Client: The target is a TIGR03086 family protein from Pseudonocardiaceae: MDLLTALDRASAAAARIVSAITVQQLDAPTPCEKWSVREVINHLIDGNRKVESLLVGRETSWTGRGPGERPPEHFTKAPDAFGSSLRDLRSAITTAPREATFQTPFGKQPAAMLAHMRINELLVHSWDLAVATGQPTDYEPELAEGALRMWRARLGGGPRPGAPFDVEQPVPAGASTLDRLAAFLGRKVPTQQN

The starting nanobody, numbered sequentially along its chain, is: QVQLVESGGGLVQAGGSLRLSCAASERTLSIFAMGWFRQAPGKEREFVAAIISYYGTTDYADSVKGRFTISRDNNKNTISLQMNSLKPEDTAVYYCAANLVSSAYDLLDDVDHWGQGTQVTVSS

A model of the two together, with the target as the first chain:
Amino acid sequence: MDLLTALDRASAAAARIVSAITVQQLDAPTPCEKWSVREVINHLIDGNRKVESLLVGRETSWTGRGPGERPPEHFTKAPDAFGSSLRDLRSAITTAPREATFQTPFGKQPAAMLAHMRINELLVHSWDLAVATGQPTDYEPELAEGALRMWRARLGGGPRPGAPFDVEQPVPAGASTLDRLAAFLGRKVPTQQN
Amino acid sequence: QVQLVESGGGLVQAGGSLRLSCAASERTLSIFAMGWFRQAPGKEREFVAAIISYYGTTDYADSVKGRFTISRDNNKNTISLQMNSLKPEDTAVYYCAANLVSSAYDLLDDVDHWGQGTQVTVSS
Repeated sequence: MDLLTALDRASAAAARIVSAITVQQLDAPTPCEKWSVREVINHLIDGNRKVESLLVGRETSWTGRGPGERPPEHFTKAPDAFGSSLRDLRSAITTAPREATFQTPFGKQPAAMLAHMRINELLVHSWDLAVATGQPTDYEPELAEGALRMWRARLGGGPRPGAPFDVEQPVPAGASTLDRLAAFLGRKVPTQQN
Repeated sequence: QVQLVESGGGLVQAGGSLRLSCAASERTLSIFAMGWFRQAPGKEREFVAAIISYYGTTDYADSVKGRFTISRDNNKNTISLQMNSLKPEDTAVYYCAANLVSSAYDLLDDVDHWGQGTQVTVSS
């Protein structure tokens, strides 16, 4: 699957999840223990805008959040602000030169790596939102499988002879591929069905 | 909680070498990125070198390329910075830094965890 197709699918899934969230749900907790529904949405918009700014050559305030800080407020109507941030991010990714690199806190990164990181952020945090708001989590299994393979190759999933264990959480029977990705990344997957 | 402990700083003559080490307190935690930053007196903290575990890539500040080498021992959650051909302008407090996978894999957020720093002094 090419990078823009992957971004479009992750973006569409996340936008669908956000659009079904009610105002009454915004203060509910999520599986991302540090953030509420509102805070997860704000985090995603903030990340989309930061990557957009890097890619278009705007100076960004790299005063990111320390532990316990909350994402800045980005919306009055979440579907509108989130949708706008996704469109602007996509435009910035398609416009960026393939060979260019962009400064991040951990060094220079190519546009393709920034896009891969946004795809992962959209997949995992849309899962947090879906769980918190009672929406199904069985979407985009191909993207979830691709992300899971990449993380396991880089972080060493599963037990090895002599190794204590990995940080992957258990999953219930019948868990979706996206549930497995969330569990690999330290989330507890509920047994509840929607 | 991850605790980062730096070691290996000290006083060295120009042209000399030092090896810094940074150990993370928990071996089983998935660390997304680790790196070294430095701060000279009266200057802002600056990036030196990083390893991004997700891609297995490294990057270096232009001022240290070819002289400094970052490496990671995955068995001990330890990174090292081999610093060769040291110059007086390399004098700074060197900080270890890390971001965890469980903290949402954000290259875009600030550093999650800082070490206390170790002094490197290069005399002319």

Consultant: All structures and binding changes here are a model's predictions, not measurements.

Client: What does Asp59→Gln/Ala97→Tyr do to the nanobody?

Consultant: It is predicted to weaken binding sharply. Asp59 in CDR2 lies against target Gly107 and Lys108 and hydrogen-bonds to the Lys108 backbone, while Ala97 in CDR3 grazes target Phe106. The mutant has no reliable placement, so lost charge and added bulk are only possible causes. The start remains the incumbent.

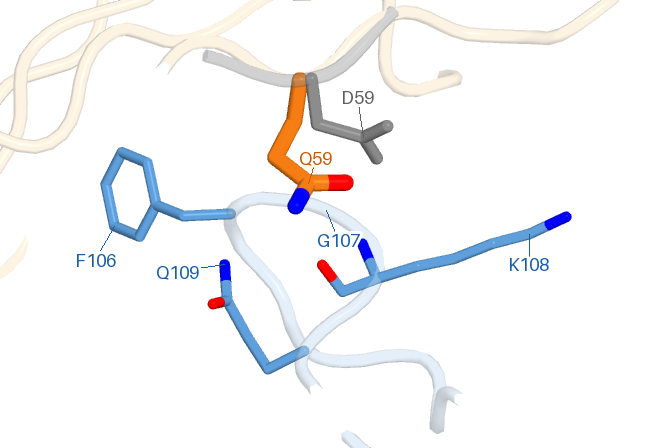
Asp59→Gln overlaid on the earlier pose near target Gly107 and Lys108, with the old side chain gray, the new one orange and target residues blue. Each close-up shows one of several predicted models, with close polar atoms joined by dashes; a bond that most other predictions lack is treated as absent in the text.

Client: What about Ala33→Ile/Leu107→Arg?

Consultant: That mutant is far less likely to bind, by the model. Ala33 in CDR1 rests on target Phe106, and Leu107 in CDR3 covers target Gln109, Met113 and Met117. The new contacts are uncertain, but isoleucine may crowd the ring, and arginine would bring charge to a greasy patch.

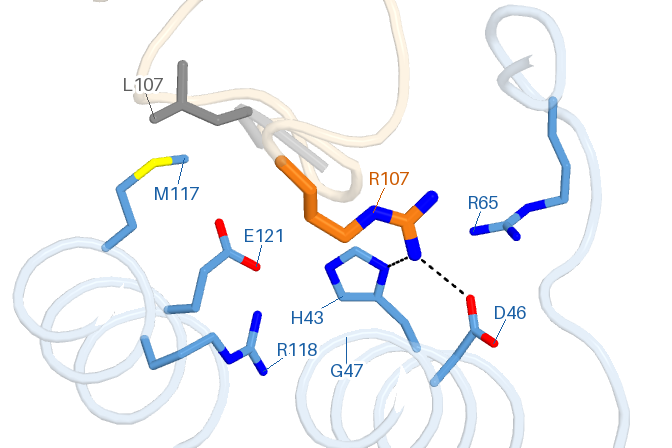
Leu107→Arg with target residues including Met117, Arg118 and Glu121.

Client: And Gly35→Phe/Ser102→Lys/Leu108→Phe?

Consultant: A large predicted loss. Gly35 only brushes target Phe106, and Ser102 skims target Leu185 and Arg187, but Leu108 nestles against target Lys50, Val51 and Trp62. The model cannot settle on a pose. The rings may be too bulky, or the lysine may be repelled by Arg187.

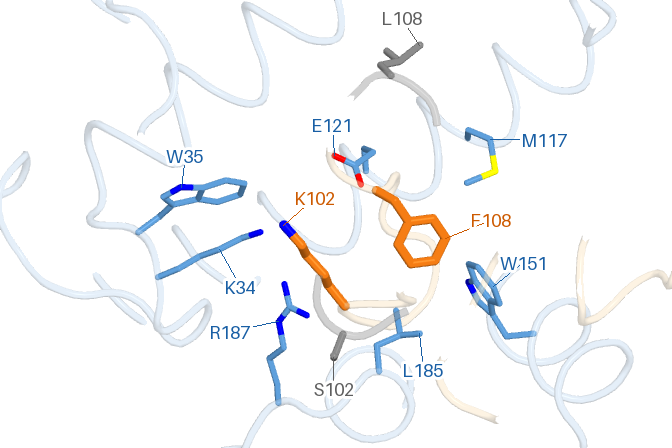
Leu108→Phe and Ser102→Lys overlaid on the earlier pose, with target Trp35, Met117, Leu185 and Arg187.

Client: How does Ala33→Leu/Tyr105→Phe fare?

Consultant: It is predicted to destabilize the complex severely. Tyr105 in CDR3, which touches target Trp151, loses its hydroxyl, and the alanine against target Phe106 grows again. No dependable structure emerges. Both losses involving position 33 suggest little room there, though neither isolates it.

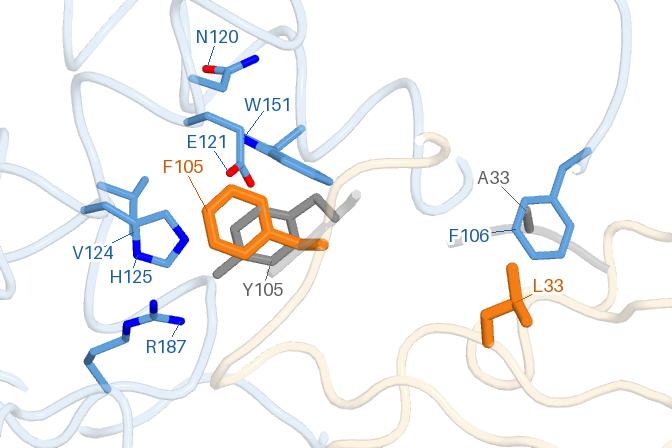
Tyr105→Phe and Ala33→Leu with target Phe106, Glu121, Trp151 and Arg187.

Client: What happens with Thr28→Phe/Ala98→Leu?

Consultant: The modelled interaction gets much weaker. Thr28 in CDR1 has no lasting contact, and Ala98 in CDR3 only just reaches target Phe106. Those contacts explain little, and the mutant's position is unresolved. A larger residue at the base of CDR3 might disturb the loop.

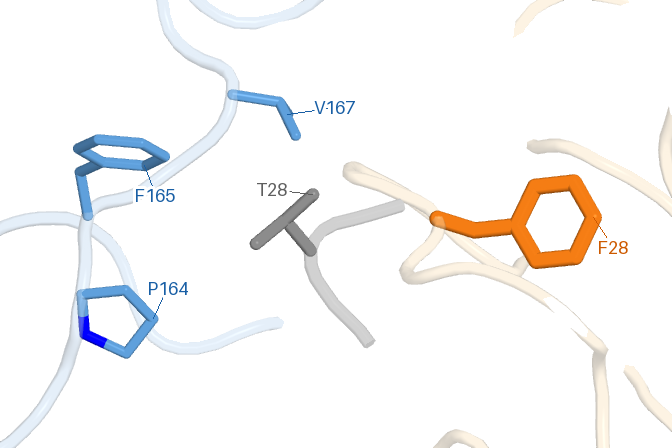
Thr28→Phe overlaid on the earlier pose, with target Pro164, Phe165 and Val167.

Client: And Ser30→Thr/Tyr54→Lys/Asp112→Tyr?

Consultant: Binding is predicted to weaken greatly. Ser30 grazes target Leu155, and Asp112 has no consistent partner. Tyr54 in CDR2, however, lies on target Met150 and Trp151, hydrogen-bonds to Asn120 and makes a backbone hydrogen bond with Arg154. Without a trustworthy new pose, I can only infer that lysine suits this nonpolar spot beside an arginine poorly.

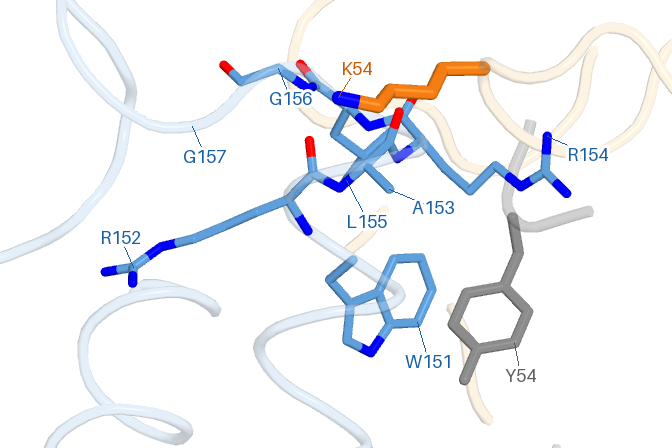
Tyr54→Lys overlaid on the earlier pose, with target Trp151, Arg154 and Leu155.

Client: What does Ser30→Gly/Leu107→Ile do?

Consultant: It is predicted to strengthen binding. Gly30 gives up the faint touch on target Leu155. Residue 107 keeps target Met113 but trades Gln109 and Met117 for Phe106, while binder Tyr55 picks up Met117. The branched isoleucine may fit this hydrophobic patch better, though the glycine could contribute. Both mutations carry forward in the new incumbent.

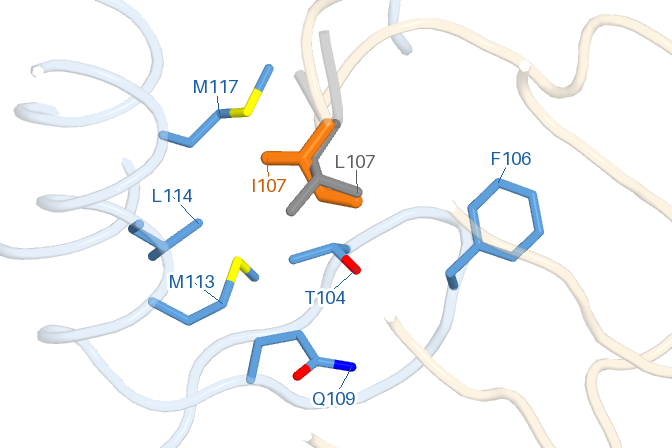
Leu107→Ile with target Phe106, Gln109, Met113 and Met117.

Client: How about Tyr55→Phe/Ala104→Gly?

Consultant: Predicted binding is essentially unchanged. Tyr55 in CDR2 hydrogen-bonds to target Asn120 and the backbone of His116 and Met117. Phenylalanine loses those bonds and the Met117 contact, but stays against Met113 and His116 and makes a backbone hydrogen bond with Arg154. In CDR3, residue 104 exchanges contact with target Trp35 for a backbone hydrogen bond to His43. These changes may cancel, and the incumbent stays.

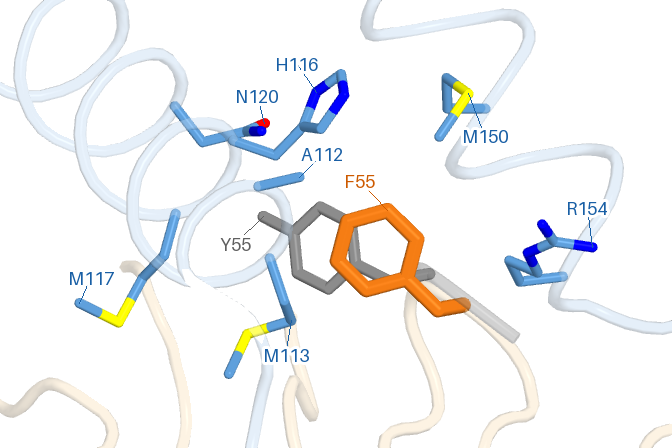
Tyr55→Phe with target Met113, His116, Met117 and Asn120.

Client: And Tyr54→Trp/Asp106→Tyr?

Consultant: A predicted loss. Trp54 keeps target Met150 and Trp151 and reaches His116, but loses Asn120 and the backbone bond with Arg154. Asp106 in CDR3 has a salt bridge with target Arg118, despite sitting near Glu121. Tyrosine forfeits it, leaning on Glu121 and hydrogen-bonding to Arg187 instead. The nanobody shifts, with Leu108 leaving target Lys50 for Met117 and Asp110 leaving target Gly64. The larger rings may be displacing it, so neither is kept.

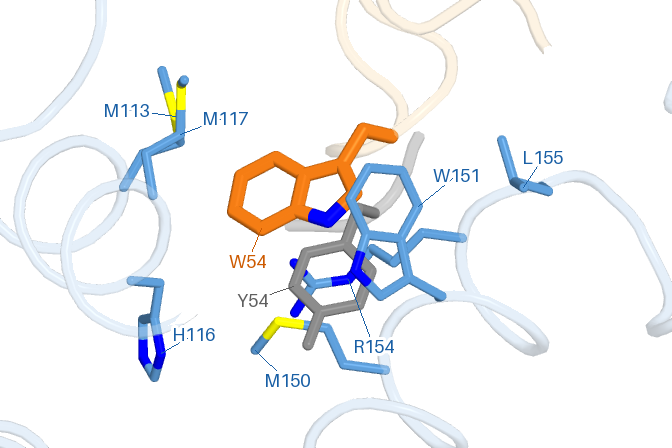
Tyr54→Trp with target His116, Met150, Trp151 and Arg154.

Client: What comes of Gly56→Arg/Ala104→Leu?

Consultant: The modelled interaction gets stronger. Gly56 in CDR2 hardly reaches target Arg154, whereas arginine lies against it despite their like charges, and binder Tyr54 now leans on it too. Residue 104 moves from target Trp35 to Val124 and His125. The extra contact surface plausibly outweighs any repulsion. This mutant becomes the incumbent.

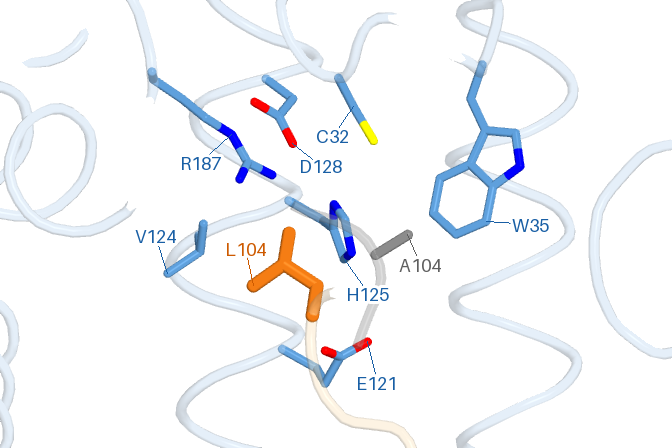
Ala104→Leu with target Trp35, Val124 and His125.

Client: What about Asp109→Glu/Asp110→Gly?

Consultant: That pair is predicted to stabilize the complex. In the incumbent's CDR3, Asp109 forms a salt bridge with target Lys50. The longer glutamate instead lies along target Arg65 and pairs with its charge, although it nears Asp46. Residue 110 swaps a light touch on Arg65 for light touches on target Gly64, Pro105 and Phe106, and binder Tyr54 stops leaning on Arg154. Glutamate's reach or glycine's flexibility may help the loop settle. Both are kept.

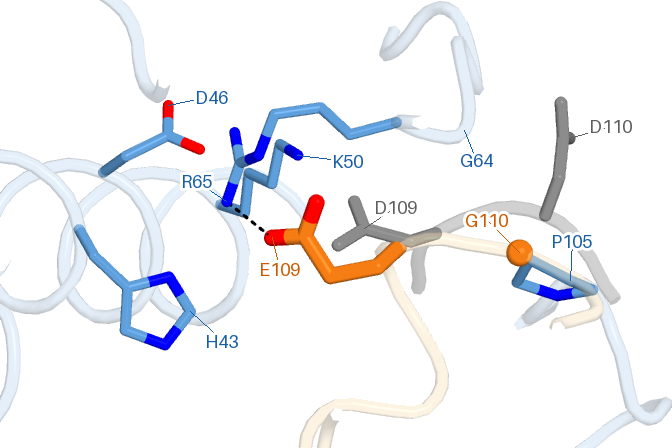
Asp109→Glu and Asp110→Gly with target Asp46, Lys50, Gly64 and Arg65.

Client: And Tyr105→Arg/Val111→Gln?

Consultant: By the model, this is much less likely to bind. Tyr105 by now sits against target Glu121, Val124 and Leu185 and hydrogen-bonds to Arg187, while Val111 touches target Phe106. No convincing arrangement appears for the mutant. Arginine would replace a hydrogen-bonding partner of Arg187 with a like charge, and glutamine would make a hydrophobic contact polar. Either could hurt.

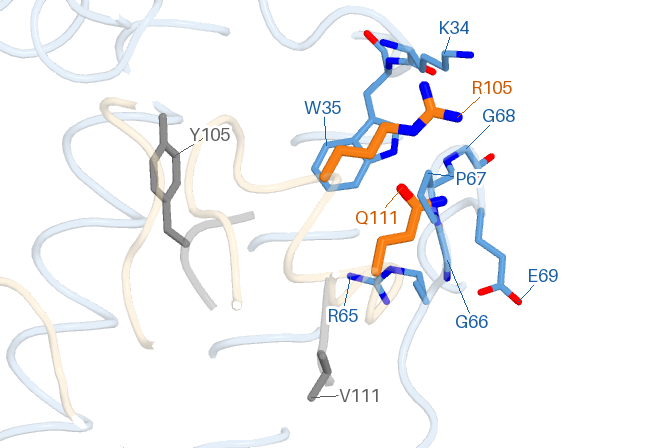
Tyr105→Arg and Val111→Gln overlaid on the earlier pose, with target Lys34, Trp35 and Arg65.

Client: How does Ser53→Trp/Thr57→Ser/Leu108→Pro turn out?

Consultant: It is predicted to destabilize the complex heavily. Leu108 fills a site lined by target Lys50, Val51, Leu54, Trp62, Thr104 and Met117, whereas proline merely brushes target Pro105. Ser57 keeps threonine's hydrogen bond to target Gln109 but loses Pro110 and Met113. Ser53 grazes target Arg154, but tryptophan finds no steady partner. The nanobody shifts, and binder Tyr54, Tyr55 and Arg56 lose contacts that gains elsewhere apparently cannot offset. Vacating the Leu108 site is a likely cause, though it is not isolated.

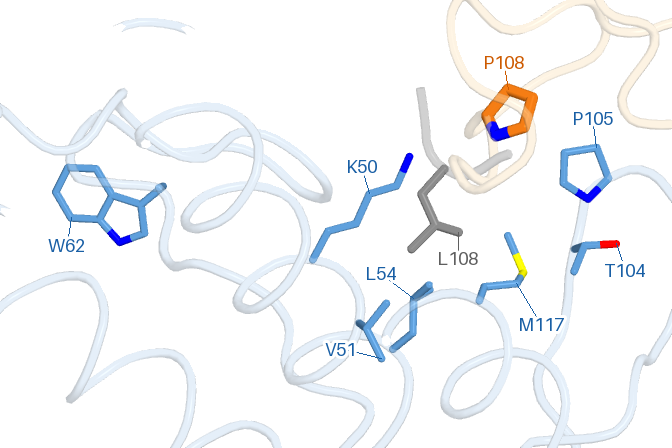
Leu108→Pro with target Lys50, Val51, Leu54, Trp62 and Met117.

Client: What about Ala50→Phe/Val101→Thr?

Consultant: The predicted loss is large. Ala50 in CDR2 sits against target Phe106, and Val101 in CDR3 against target Trp151, Leu155 and Leu185. The mutant's placement is uncertain. Phenylalanine may collide with the target's ring, while threonine keeps valine's shape but puts a hydroxyl among nonpolar groups.

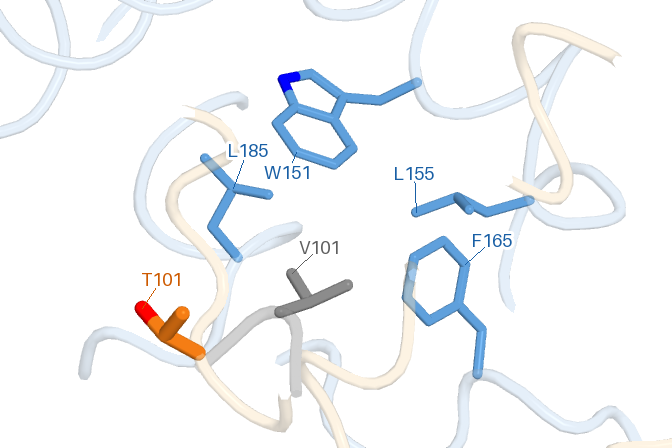
Val101→Thr overlaid on the earlier pose, with target Trp151, Leu155 and Leu185.

Client: And Tyr54→Leu/Ser103→Asp/Val111→Ile?

Consultant: A predicted gain. Binder Leu54 keeps target Met150, Trp151 and the backbone bond with Arg154, and trades Asn120 for Leu155. Ser103 has no stable contact, but aspartate forms a salt bridge with target Arg187, touches Cys32 and makes a backbone hydrogen bond with His125. Ile111 stays on target Phe106, while binder Tyr55 loses its bond to the Met117 backbone. The new charge pair and a compact hydrophobe at 54 are plausible contributors. All three mutations carry forward.

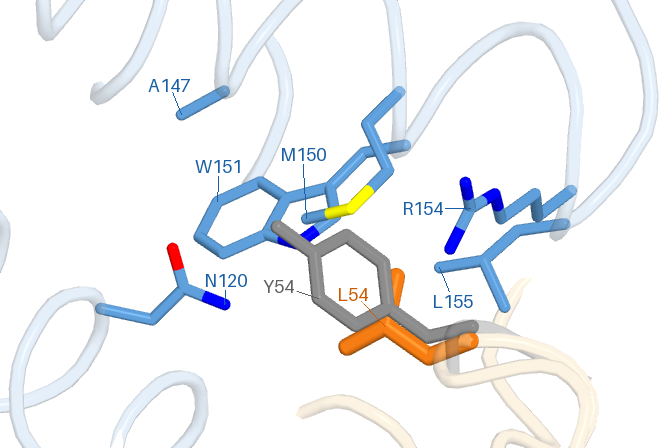
Tyr54→Leu with target Met150, Trp151, Arg154 and Leu155.

Client: Which design is best overall?

Consultant: That last mutant, which is predicted to bind far more strongly than the start and has a confidently modelled interface. It carries Ser30→Gly/Tyr54→Leu/Gly56→Arg/Ser103→Asp/Ala104→Leu/Leu107→Ile/Asp109→Glu/Asp110→Gly/Val111→Ile.

Its sequence is: QVQLVESGGGLVQAGGSLRLSCAASERTLGIFAMGWFRQAPGKEREFVAAIISLYRTTDYADSVKGRFTISRDNNKNTISLQMNSLKPEDTAVYYCAANLVSDLYDILEGIDHWGQGTQVTVSS

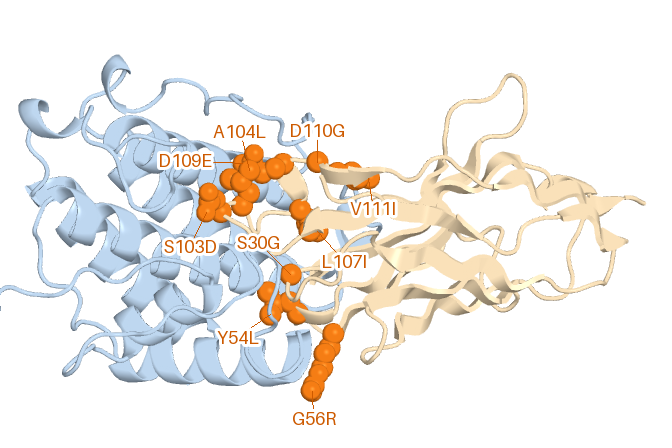
The whole final complex, with the target pale blue, the binder pale orange and side chains that differ from the start as orange spheres.

Client: So what does this target want from a binder?

Consultant: The predictions favor a close hydrophobic fit, although mutations always come in groups, so single-position preferences are inferences. Target Phe106 is central, surrounded by binder Ala33, Phe47, Ala50, Ile52, Asn99, Ile107 and Ile111. Keep 33 and 50 small, and 107 and 111 branched and nonpolar. Leucine suits binder position 108, beside target Val51 and Trp62, and binder position 54, against target Met150 and Trp151. An aromatic ring at 55 covers target Met113 and His116.

Among polar contacts, the predictions favor Asp103 and Tyr105 facing target Arg187, Glu109 alongside target Arg65, and Thr57 and Asp59 hydrogen-bonding to target Gln109 and Lys108. They disfavor added bulk in the small residues around target Phe106, charged or polar replacements at binder positions 54, 101, 107 and 111, and a proline or an aromatic ring in place of Leu108.